The target is a PASTA domain-containing protein from Frigoribacterium.

Target sequence: MESLKGTAQKAVEDAAGEALNGAGITTDGTLPASFPADVPLVEGTTRGGGAGPDGTGWVAQIAVSGADQFAVAQQQLEAAGYTASGVDADADSGFGTFTGATYRVVLTVSTDGDGQVLATYVVTPV

Starting nanobody, numbered sequentially rather than by an antibody scheme: QVQLVESGGGLVQAEGSLRLSCLVSGDISFGGPVGWYRQAPGKQREFVARINVFLNTKYADSVRGRFTISKDNSKKTLYLQMGSLQPEDTAVYYCRLDRKGEYWGQGTQVTVSS

Predicted complex (target, then binder):
Amino acid sequence: MESLKGTAQKAVEDAAGEALNGAGITTDGTLPASFPADVPLVEGTTRGGGAGPDGTGWVAQIAVSGADQFAVAQQQLEAAGYTASGVDADADSGFGTFTGATYRVVLTVSTDGDGQVLATYVVTPV
Amino acid sequence: QVQLVESGGGLVQAEGSLRLSCLVSGDISFGGPVGWYRQAPGKQREFVARINVFLNTKYADSVRGRFTISKDNSKKTLYLQMGSLQPEDTAVYYCRLDRKGEYWGQGTQVTVSS
């Protein structure tokens, strides 16, 4: 059972749709080669990701140890110069938007249908 | 002008298989949740399956293990592979897209005979 709140789930899905602009994601353990190297990602096992055409955006999904990893991911982004907004986090999930000089990141951490906790980064140019 | 067009329905014997397709066209990205619903005569439309942009799937209990949802983003096409079909699966099947609004196809008839 997914743990992310319905409004946050819709927001991250909408952001991913805009970023991917018709492209899909993979779940083969790799990130797209074009994924911005200067967006810090939380430690974990890469599930996969995707890239939209012509730089419209990117998705990365990282399997993490628990929902508390949202706070870790947030701290990494803030240390890299991102400003958080709309943060909504609890014991089971987290959601927030992070705006930096080059990229906007929508971040969620939540449990998927298989019980795996995923950190999902949707990255778009500002 | 978003349009969803289902195809692949038909008459099939019990225990048979069908693959439904839903082509999404128009000025909308194929990035929101997409899914299948069905409606048998005299019954309410019911959820069958959905898949989101992250490839997470959900199935109604009545079809789990027998039906598989998938999509091909390059073709903007949603699929439903239906196996082990039973007469109770007889219905009009509709595809649905949730992307800045709710969009439905016109439906395709599936009839499962004993």
């Amino acid at each position: 059972m997914e743990s992310l709140k319905g409004t946050a789930q819709k927001a991250v899905e909408d952001a991913a749709g805009e970023a991917l602009n018709g492209a899909g994601i993979t779940t083969d353990g790799t990130l797209p080669a074009s994924f911005p190297a200067d967006v810090p990602l939380v430690e974990g096992t890469t599930r996969g990701g995707g890239a939209g055409p012509d730089g419209t955006g990117w998705v990365a999904q990282i399997a993490v140890s628990g929902a508390d990893q949202f706070a870790v991911a947030q701290q990494q982004l803030e240390a890299a110069g991102y400003t958080a907004s709309g943060v909504d986090a609890d014991a089971d999930s987290g959601f927030g938007t992070f705006t930096g000089a080059t990229y906007r990141v929508v971040l969620t951490v939540s449990t998927d249908g298989d019980g795996q906790v995923l950190a999902t980064y949707v990255v778009t140019p500002v | 002008q978003v349009q969803l067009v289902e195809s692949g329905g038909g008459l099939v014997q019990a225990e048979g298989s069908l693959r439904l397709s839903c082509l999404v066209s128009g000025d909308i990205s194929f990035g929101g949740p997409v899914g299948w619903y069905r409606q048998a005569p005299g019954k309410q439309r019911e959820f069958v399956a959905r898949i989101n942009v992250f490839l997470n799937t959900k199935y109604a209990d009545s079809v789990r293990g027998r039906f598989t949802i998938s999509k091909d983003n390059s073709k903007k096409t949603l699929y439903l592979q239906m196996g082990s079909l039973q007469p109770e699966d007889t219905a009009v099947y509709y595809c649905r897209l949730d992307r800045k609004g709710e969009y439905w196809g016109q439906g395709t008839q599936v009839t499962v005979s004993s």

All structures here are computed, and every effect on binding is judged from those models rather than measured.

Q: The binder's F54, in CDR2, lies against target V12, E13, A16, I25, V59, Q61 and T120, and its backbone hydrogen-bonds to target R47. If we make F54Y, do we lose predicted affinity?

A: Yes, predicted affinity falls sharply, and the starting design remains the incumbent, the best so far. The variant cannot be placed on the target with confidence. Tyrosine adds only a hydroxyl, but this ring sits between the target's helix and strands, where there may be neither room nor a partner for a polar tip.

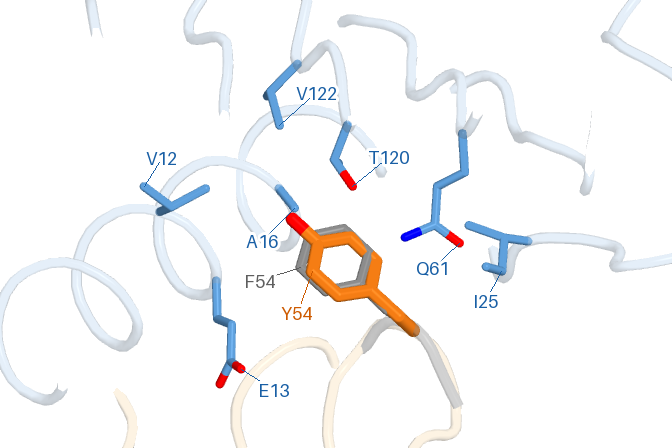
F54Y is shown near target V12, A16, I25 and Q61, with the old side chain in gray, the new one in orange and target residues in blue. Dashes in these pictures mark polar contacts in a single prediction; the text goes by what most predictions agree on, which may be fewer bonds.

Q: The binder's V53, also in CDR2, touches E13 and A16 on the target's helix. Is V53D predicted to improve on the incumbent?

A: Yes, it is a predicted improvement, and V53D is carried forward. The aspartate rests against target L20 instead. Elsewhere, binder S29 gains a hydrogen bond to target N21, binder R50 forms a salt bridge with target E13, and binder F54 reaches target M1. An acid is a surprising fit beside an acidic helix, so the benefit may come from a small resettling of the interface more than from the aspartate's own contact.

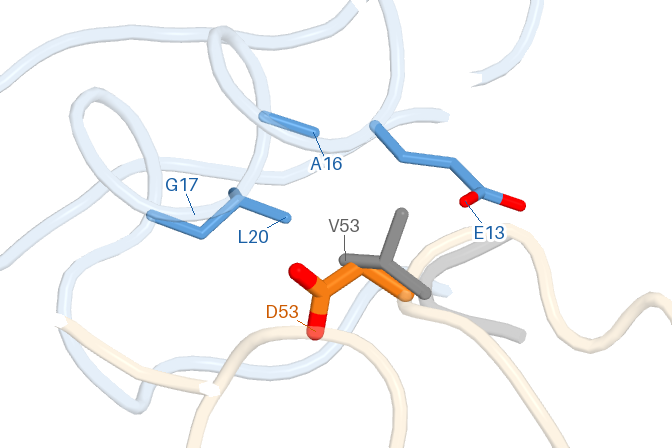
V53D is shown with target E13, A16, G17 and L20.

Q: The binder's N52, in CDR2, sits against target E13 and hydrogen-bonds to it. Briefly, what does N52Y do to predicted binding?

A: It impairs it severely, and the swap is dropped. No reliable binding pose emerges. Asparagine offers the glutamate a hydrogen bond at short range, and the much larger tyrosine probably cannot do so without pushing the loop away.

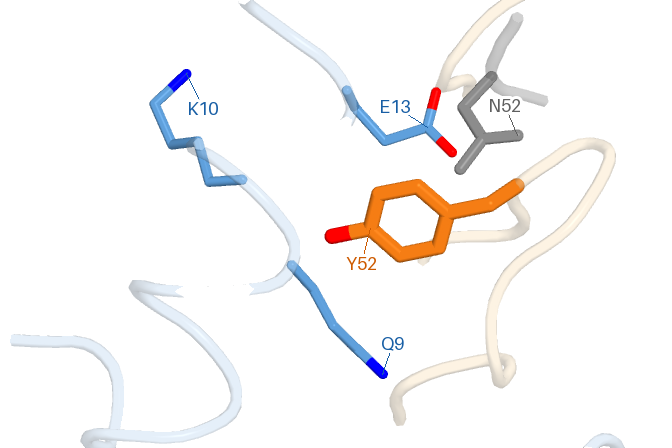
N52Y is shown with target Q9, K10 and E13.

Q: The binder's L55, in CDR2, makes a hydrophobic contact with I25 in a target loop. If we make L55I, does predicted affinity suffer?

A: Yes, it drops steeply, so leucine stays. The model finds no convincing way to dock the variant. The two side chains are equal in size and similarly oily, which points to shape. Isoleucine branches next to the backbone, and that may strain the loop that also presents binder F54.

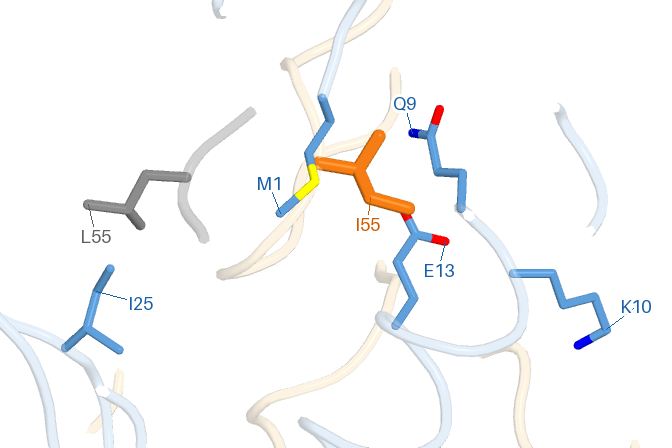
The L55I variant is laid onto the earlier design's pose, with target M1, Q9, K10, E13 and I25.

Q: The binder's R50, in CDR2, forms a salt bridge with target E13. Would R50W be predicted to do better than the incumbent?

A: No, it is a step backward in the prediction and is not kept. Tryptophan still touches target E13, but the charge pairing is gone. Bulk alone seems an incomplete substitute for a positive charge facing this glutamate.

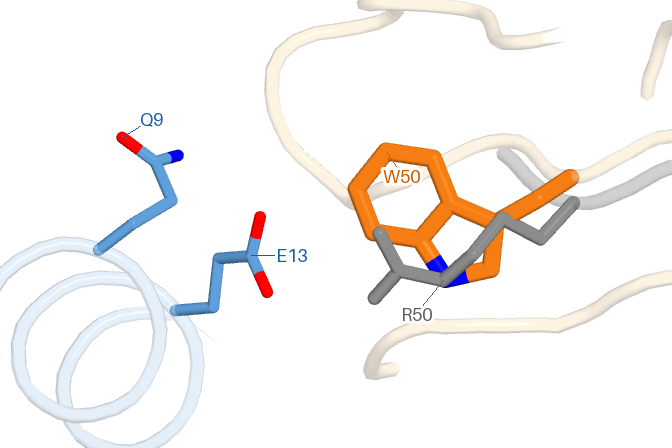
R50W is shown with target Q9 and E13.

Q: The incumbent still has binder R50 paired with target E13. In short, how does R50G affect predicted binding?

A: It weakens it greatly, and arginine stays. Glycine makes no lasting contact with the target, and binder F54 loses its touch on target M1. The pattern suggests that both reach and charge matter: arginine has both, tryptophan keeps a contact without the charge, and glycine offers neither. Glycine may also loosen the binder's own backbone.

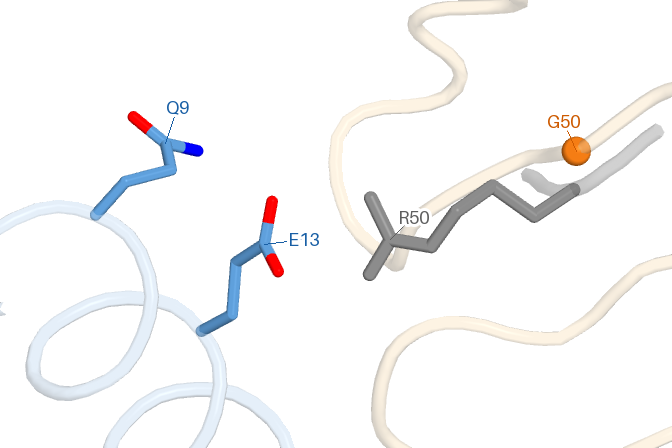
R50G is shown with target Q9 and E13.

Q: The binder's D53 rests against target L20. If we make D53E, do we give up predicted affinity?

A: Yes, predicted affinity falls, and aspartate is retained. The longer glutamate touches target E13, A16 and G17 and hydrogen-bonds to the backbone of G17, but it brings its negative charge close to that of E13. Binder N73 also loses a hydrogen bond to the backbone of target G22. Repulsion probably outweighs the added contacts, whereas the shorter aspartate keeps its charge clear.

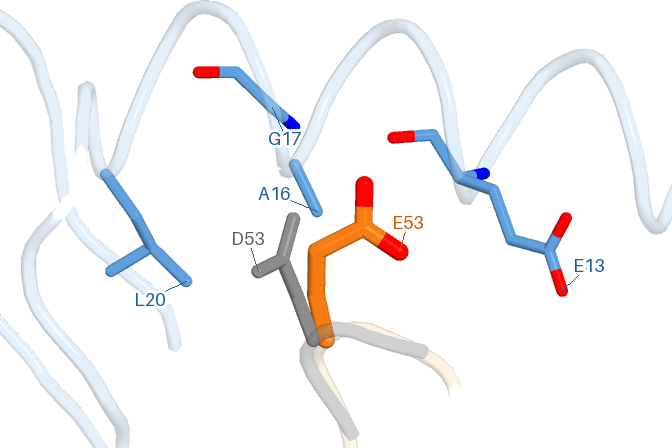
D53E is shown with target E13, A16, G17 and L20.

Q: The binder's R99, in CDR3, forms a salt bridge with target E18, lies against target G17 and hydrogen-bonds to that glycine's backbone. Does the prediction favor R99K over the incumbent?

A: No, it is a long step backward, and the swap is discarded. The predicted pose becomes unreliable even though the charge is unchanged. Arginine's broad, flat tip can donate hydrogen bonds to a carboxylate and a backbone carbonyl at once, a double job that the shorter lysine is probably unable to do.

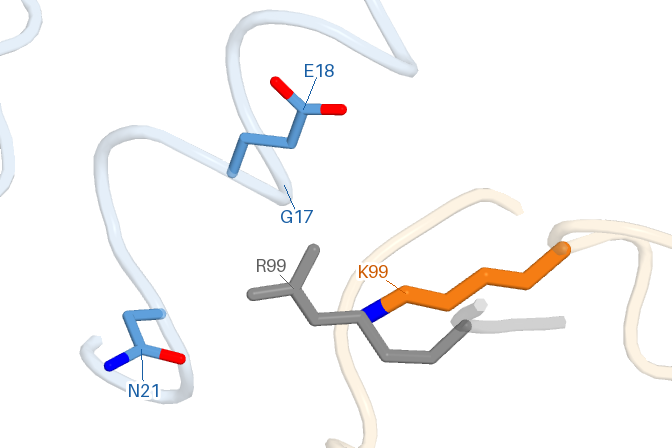
R99K is shown with target G17, E18 and N21.

Q: The binder's K100, in CDR3, only grazes target E18. Briefly, what does K100F mean for predicted binding?

A: It impairs it, so lysine stays. Phenylalanine finds no stable contact on the target. Even a loosely placed positive charge may be useful near an acidic helix, and a nonpolar ring has little to offer a glutamate.

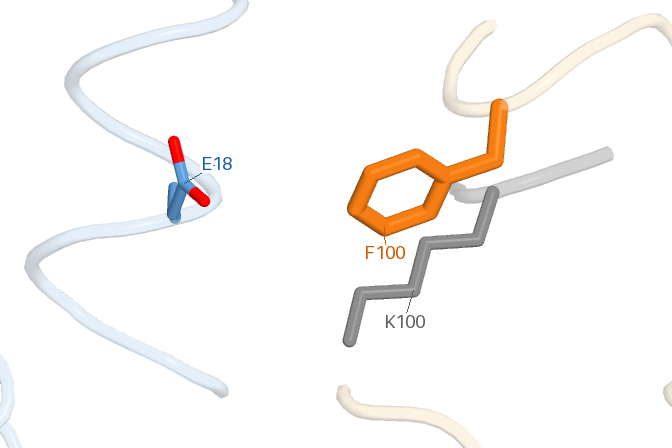
K100F is shown with target E18.

Q: The binder's F30, in CDR1, just brushes G22 in a target loop. If we make F30V, do we lose predicted affinity?

A: Yes, a great deal of it, and the incumbent stands. Valine has no consistent contact with the target. Binder S29 loses its hydrogen bond to target N21, while binder R99 gains some contact with target E18. These small changes do not explain so large a loss. One possibility is that the phenylalanine supports the shape of CDR1.

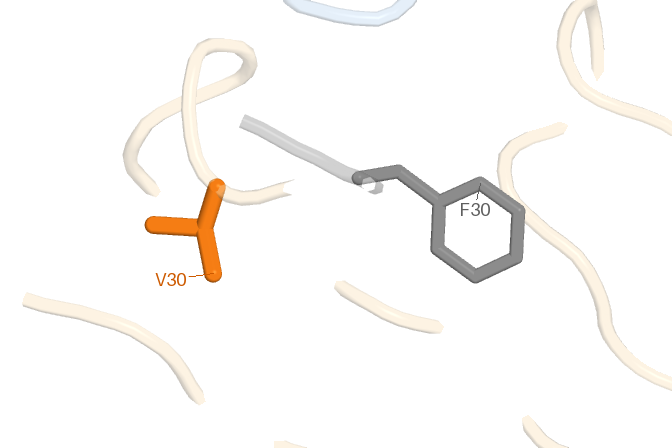
F30V is shown with the old binder laid onto the new pose, and no target residue is close enough to be drawn.

Q: The binder's N56, in CDR2, touches target M1. Is the N56E variant expected to be an improvement on the incumbent?

A: Yes, it is predicted to bind better, and N56E joins V53D in the incumbent. The glutamate keeps the contact with target M1 and adds a hydrogen bond to its backbone. It also comes near the like charge of target E13, so here the new bond appears to outweigh any repulsion. That explanation is tentative, since M1 begins the target chain and chain ends are often mobile.

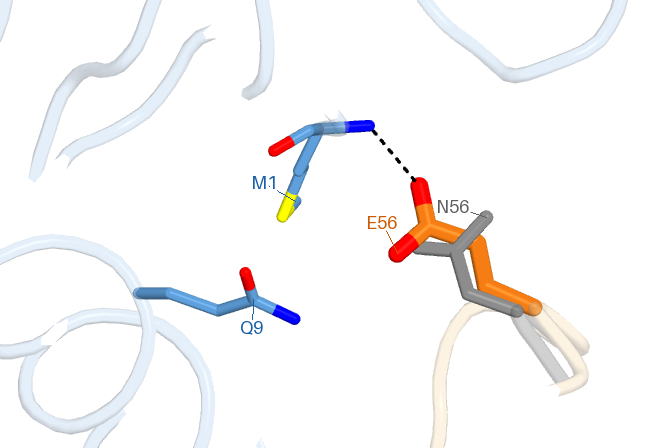
N56E is shown with target M1 and Q9.

Q: In the new incumbent, binder K100 still makes only glancing contact with target E18. What does K100H do to predicted binding?

A: It has no clear effect, and lysine is kept. Histidine lies against target E18 and hydrogen-bonds to it. A closer polar contact may roughly make up for giving up a full positive charge, something phenylalanine cannot do.

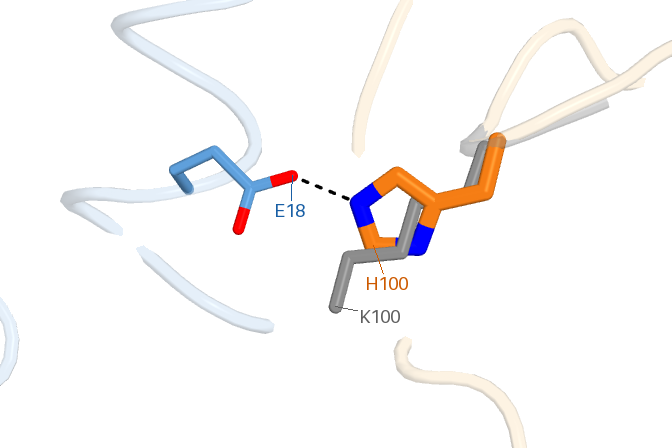
K100H is shown with target E18.

Q: The binder's G31, in CDR1, has no persistent contact with the target. If we make G31N, does predicted affinity go down?

A: No, predicted affinity rises, and G31N is carried forward with V53D and N56E. The asparagine touches target G17 and hydrogen-bonds to the backbone of target G22 and A23. Binder F54 regains its backbone hydrogen bond to target R47, while binder S29 loses its bond to target N21. Glycine and alanine leave the backbone of this target loop accessible, which likely suits a small polar side chain.

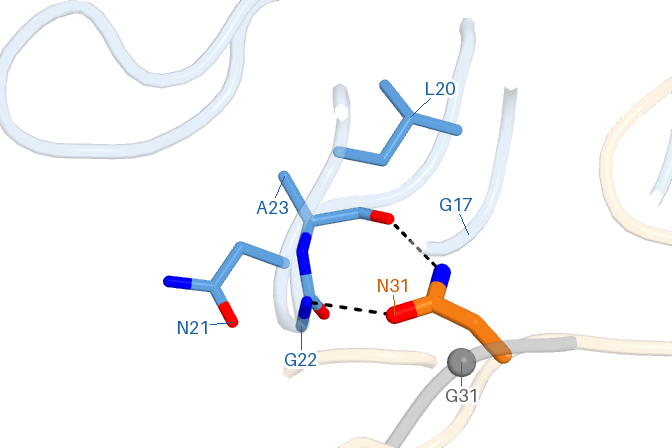
G31N is shown with target G17, L20, N21, G22 and A23.

Q: The binder's F54 now touches target V12, E13, A16, V59, Q61, T120 and V122, with its backbone bonded to target R47. Is F54W predicted to outdo the incumbent?

A: No, it is a major setback in the prediction, and phenylalanine stays. Tryptophan keeps the backbone bond and the contacts with target V12, E13, A16 and Q61, but loses V59, T120 and V122 on the strands. The larger ring apparently cannot seat as deeply. Together with the tyrosine result, this suggests a pocket with little space beyond what phenylalanine fills.

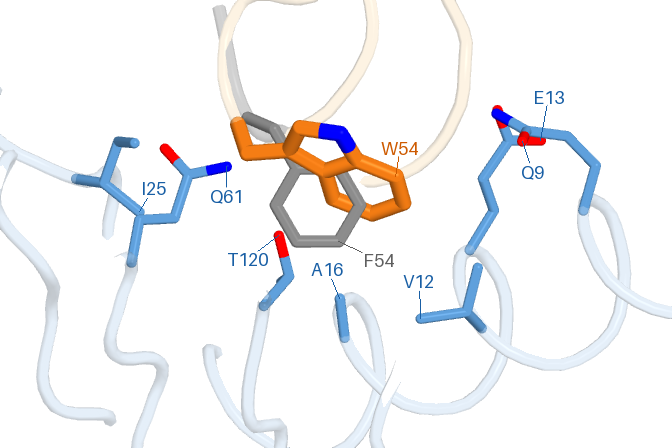
F54W is shown with target V12, E13, A16, I25, Q61 and T120.

Q: The binder's K100 now forms a salt bridge with target E18. Briefly, what does K100F do to predicted binding in this setting?

A: It impairs it badly, and the swap is again dropped. This time no trustworthy pose is found. The penalty is larger than before, plausibly because the lysine now makes a full salt bridge where it once only grazed the glutamate. The cost of a swap can change as the design around it changes.

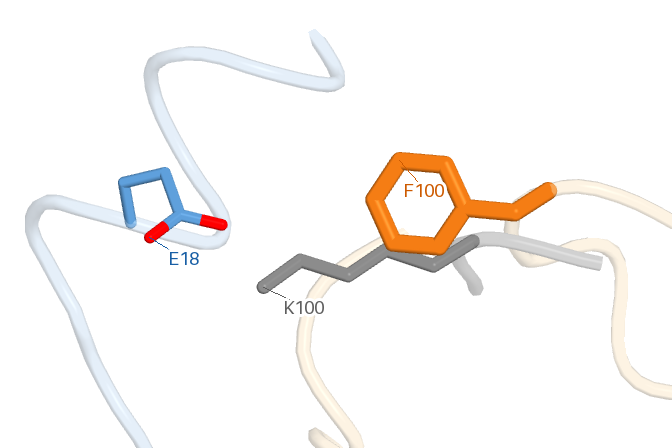
The K100F variant is laid onto the earlier design's pose, with target E18.

Q: The binder's N31 touches target G17 and hydrogen-bonds to the backbone of target G22 and A23. If we make N31S, do we lose predicted affinity?

A: No, predicted affinity is about the same, and the incumbent keeps its asparagine. Serine holds on to target G17 and G22 but not A23. Binder S29 recovers its hydrogen bond to target N21, while binder N73 loses its bond to the backbone of target A23 and binder R99 loses its packing against target G17. The exchanges seem to balance, with either small polar residue able to engage the loop.

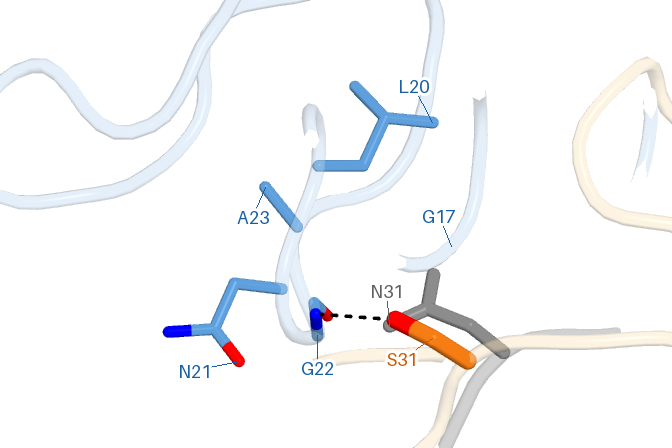
N31S is shown with target G17, L20, N21, G22 and A23.

The best design overall carries G31N+V53D+N56E. It is predicted to bind far better than the starting nanobody, and its interface is modelled with confidence.

Its sequence is: QVQLVESGGGLVQAEGSLRLSCLVSGDISFNGPVGWYRQAPGKQREFVARINDFLETKYADSVRGRFTISKDNSKKTLYLQMGSLQPEDTAVYYCRLDRKGEYWGQGTQVTVSS

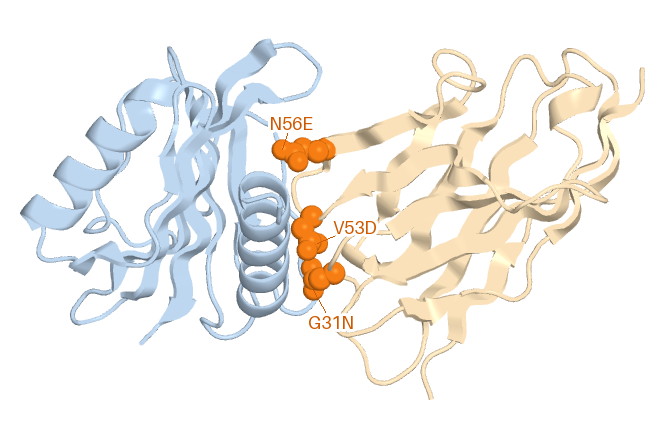
The whole final complex is shown with the target in pale blue, the binder in pale orange and the side chains that differ from the start as orange spheres.

The predictions favor a binder anchored by phenylalanine at position 54, fitted between V12, E13 and A16 on the target's helix and V59, Q61, T120 and V122 on its strands. Beside it they favor binder L55 against target I25, and the short aspartate at binder position 53 against target L20.

Along the acidic helix, they favor positive charges and hydrogen-bond donors. Binder N52 bonds to target E13, and binder R99 and K100 pair with target E18, with histidine an even trade at position 100 when tried. At the target's G22 and A23 loop, they favor a small polar residue, asparagine or serine, at binder position 31, alongside the backbone bonds made by framework N73. Binder R50, E56 and F30 are also preferred to the alternatives tried, although none shows a steady target contact in the final model.

The predictions argue against larger rings at binder positions 52 and 54, removing the charge at 50, a nonpolar ring at 100, a smaller side chain at 30, and a longer acid at 53 that reaches toward target E13. Even the conservative swaps L55I and R99K carry large predicted losses, so this target appears to select for side-chain shape as well as charge and polarity.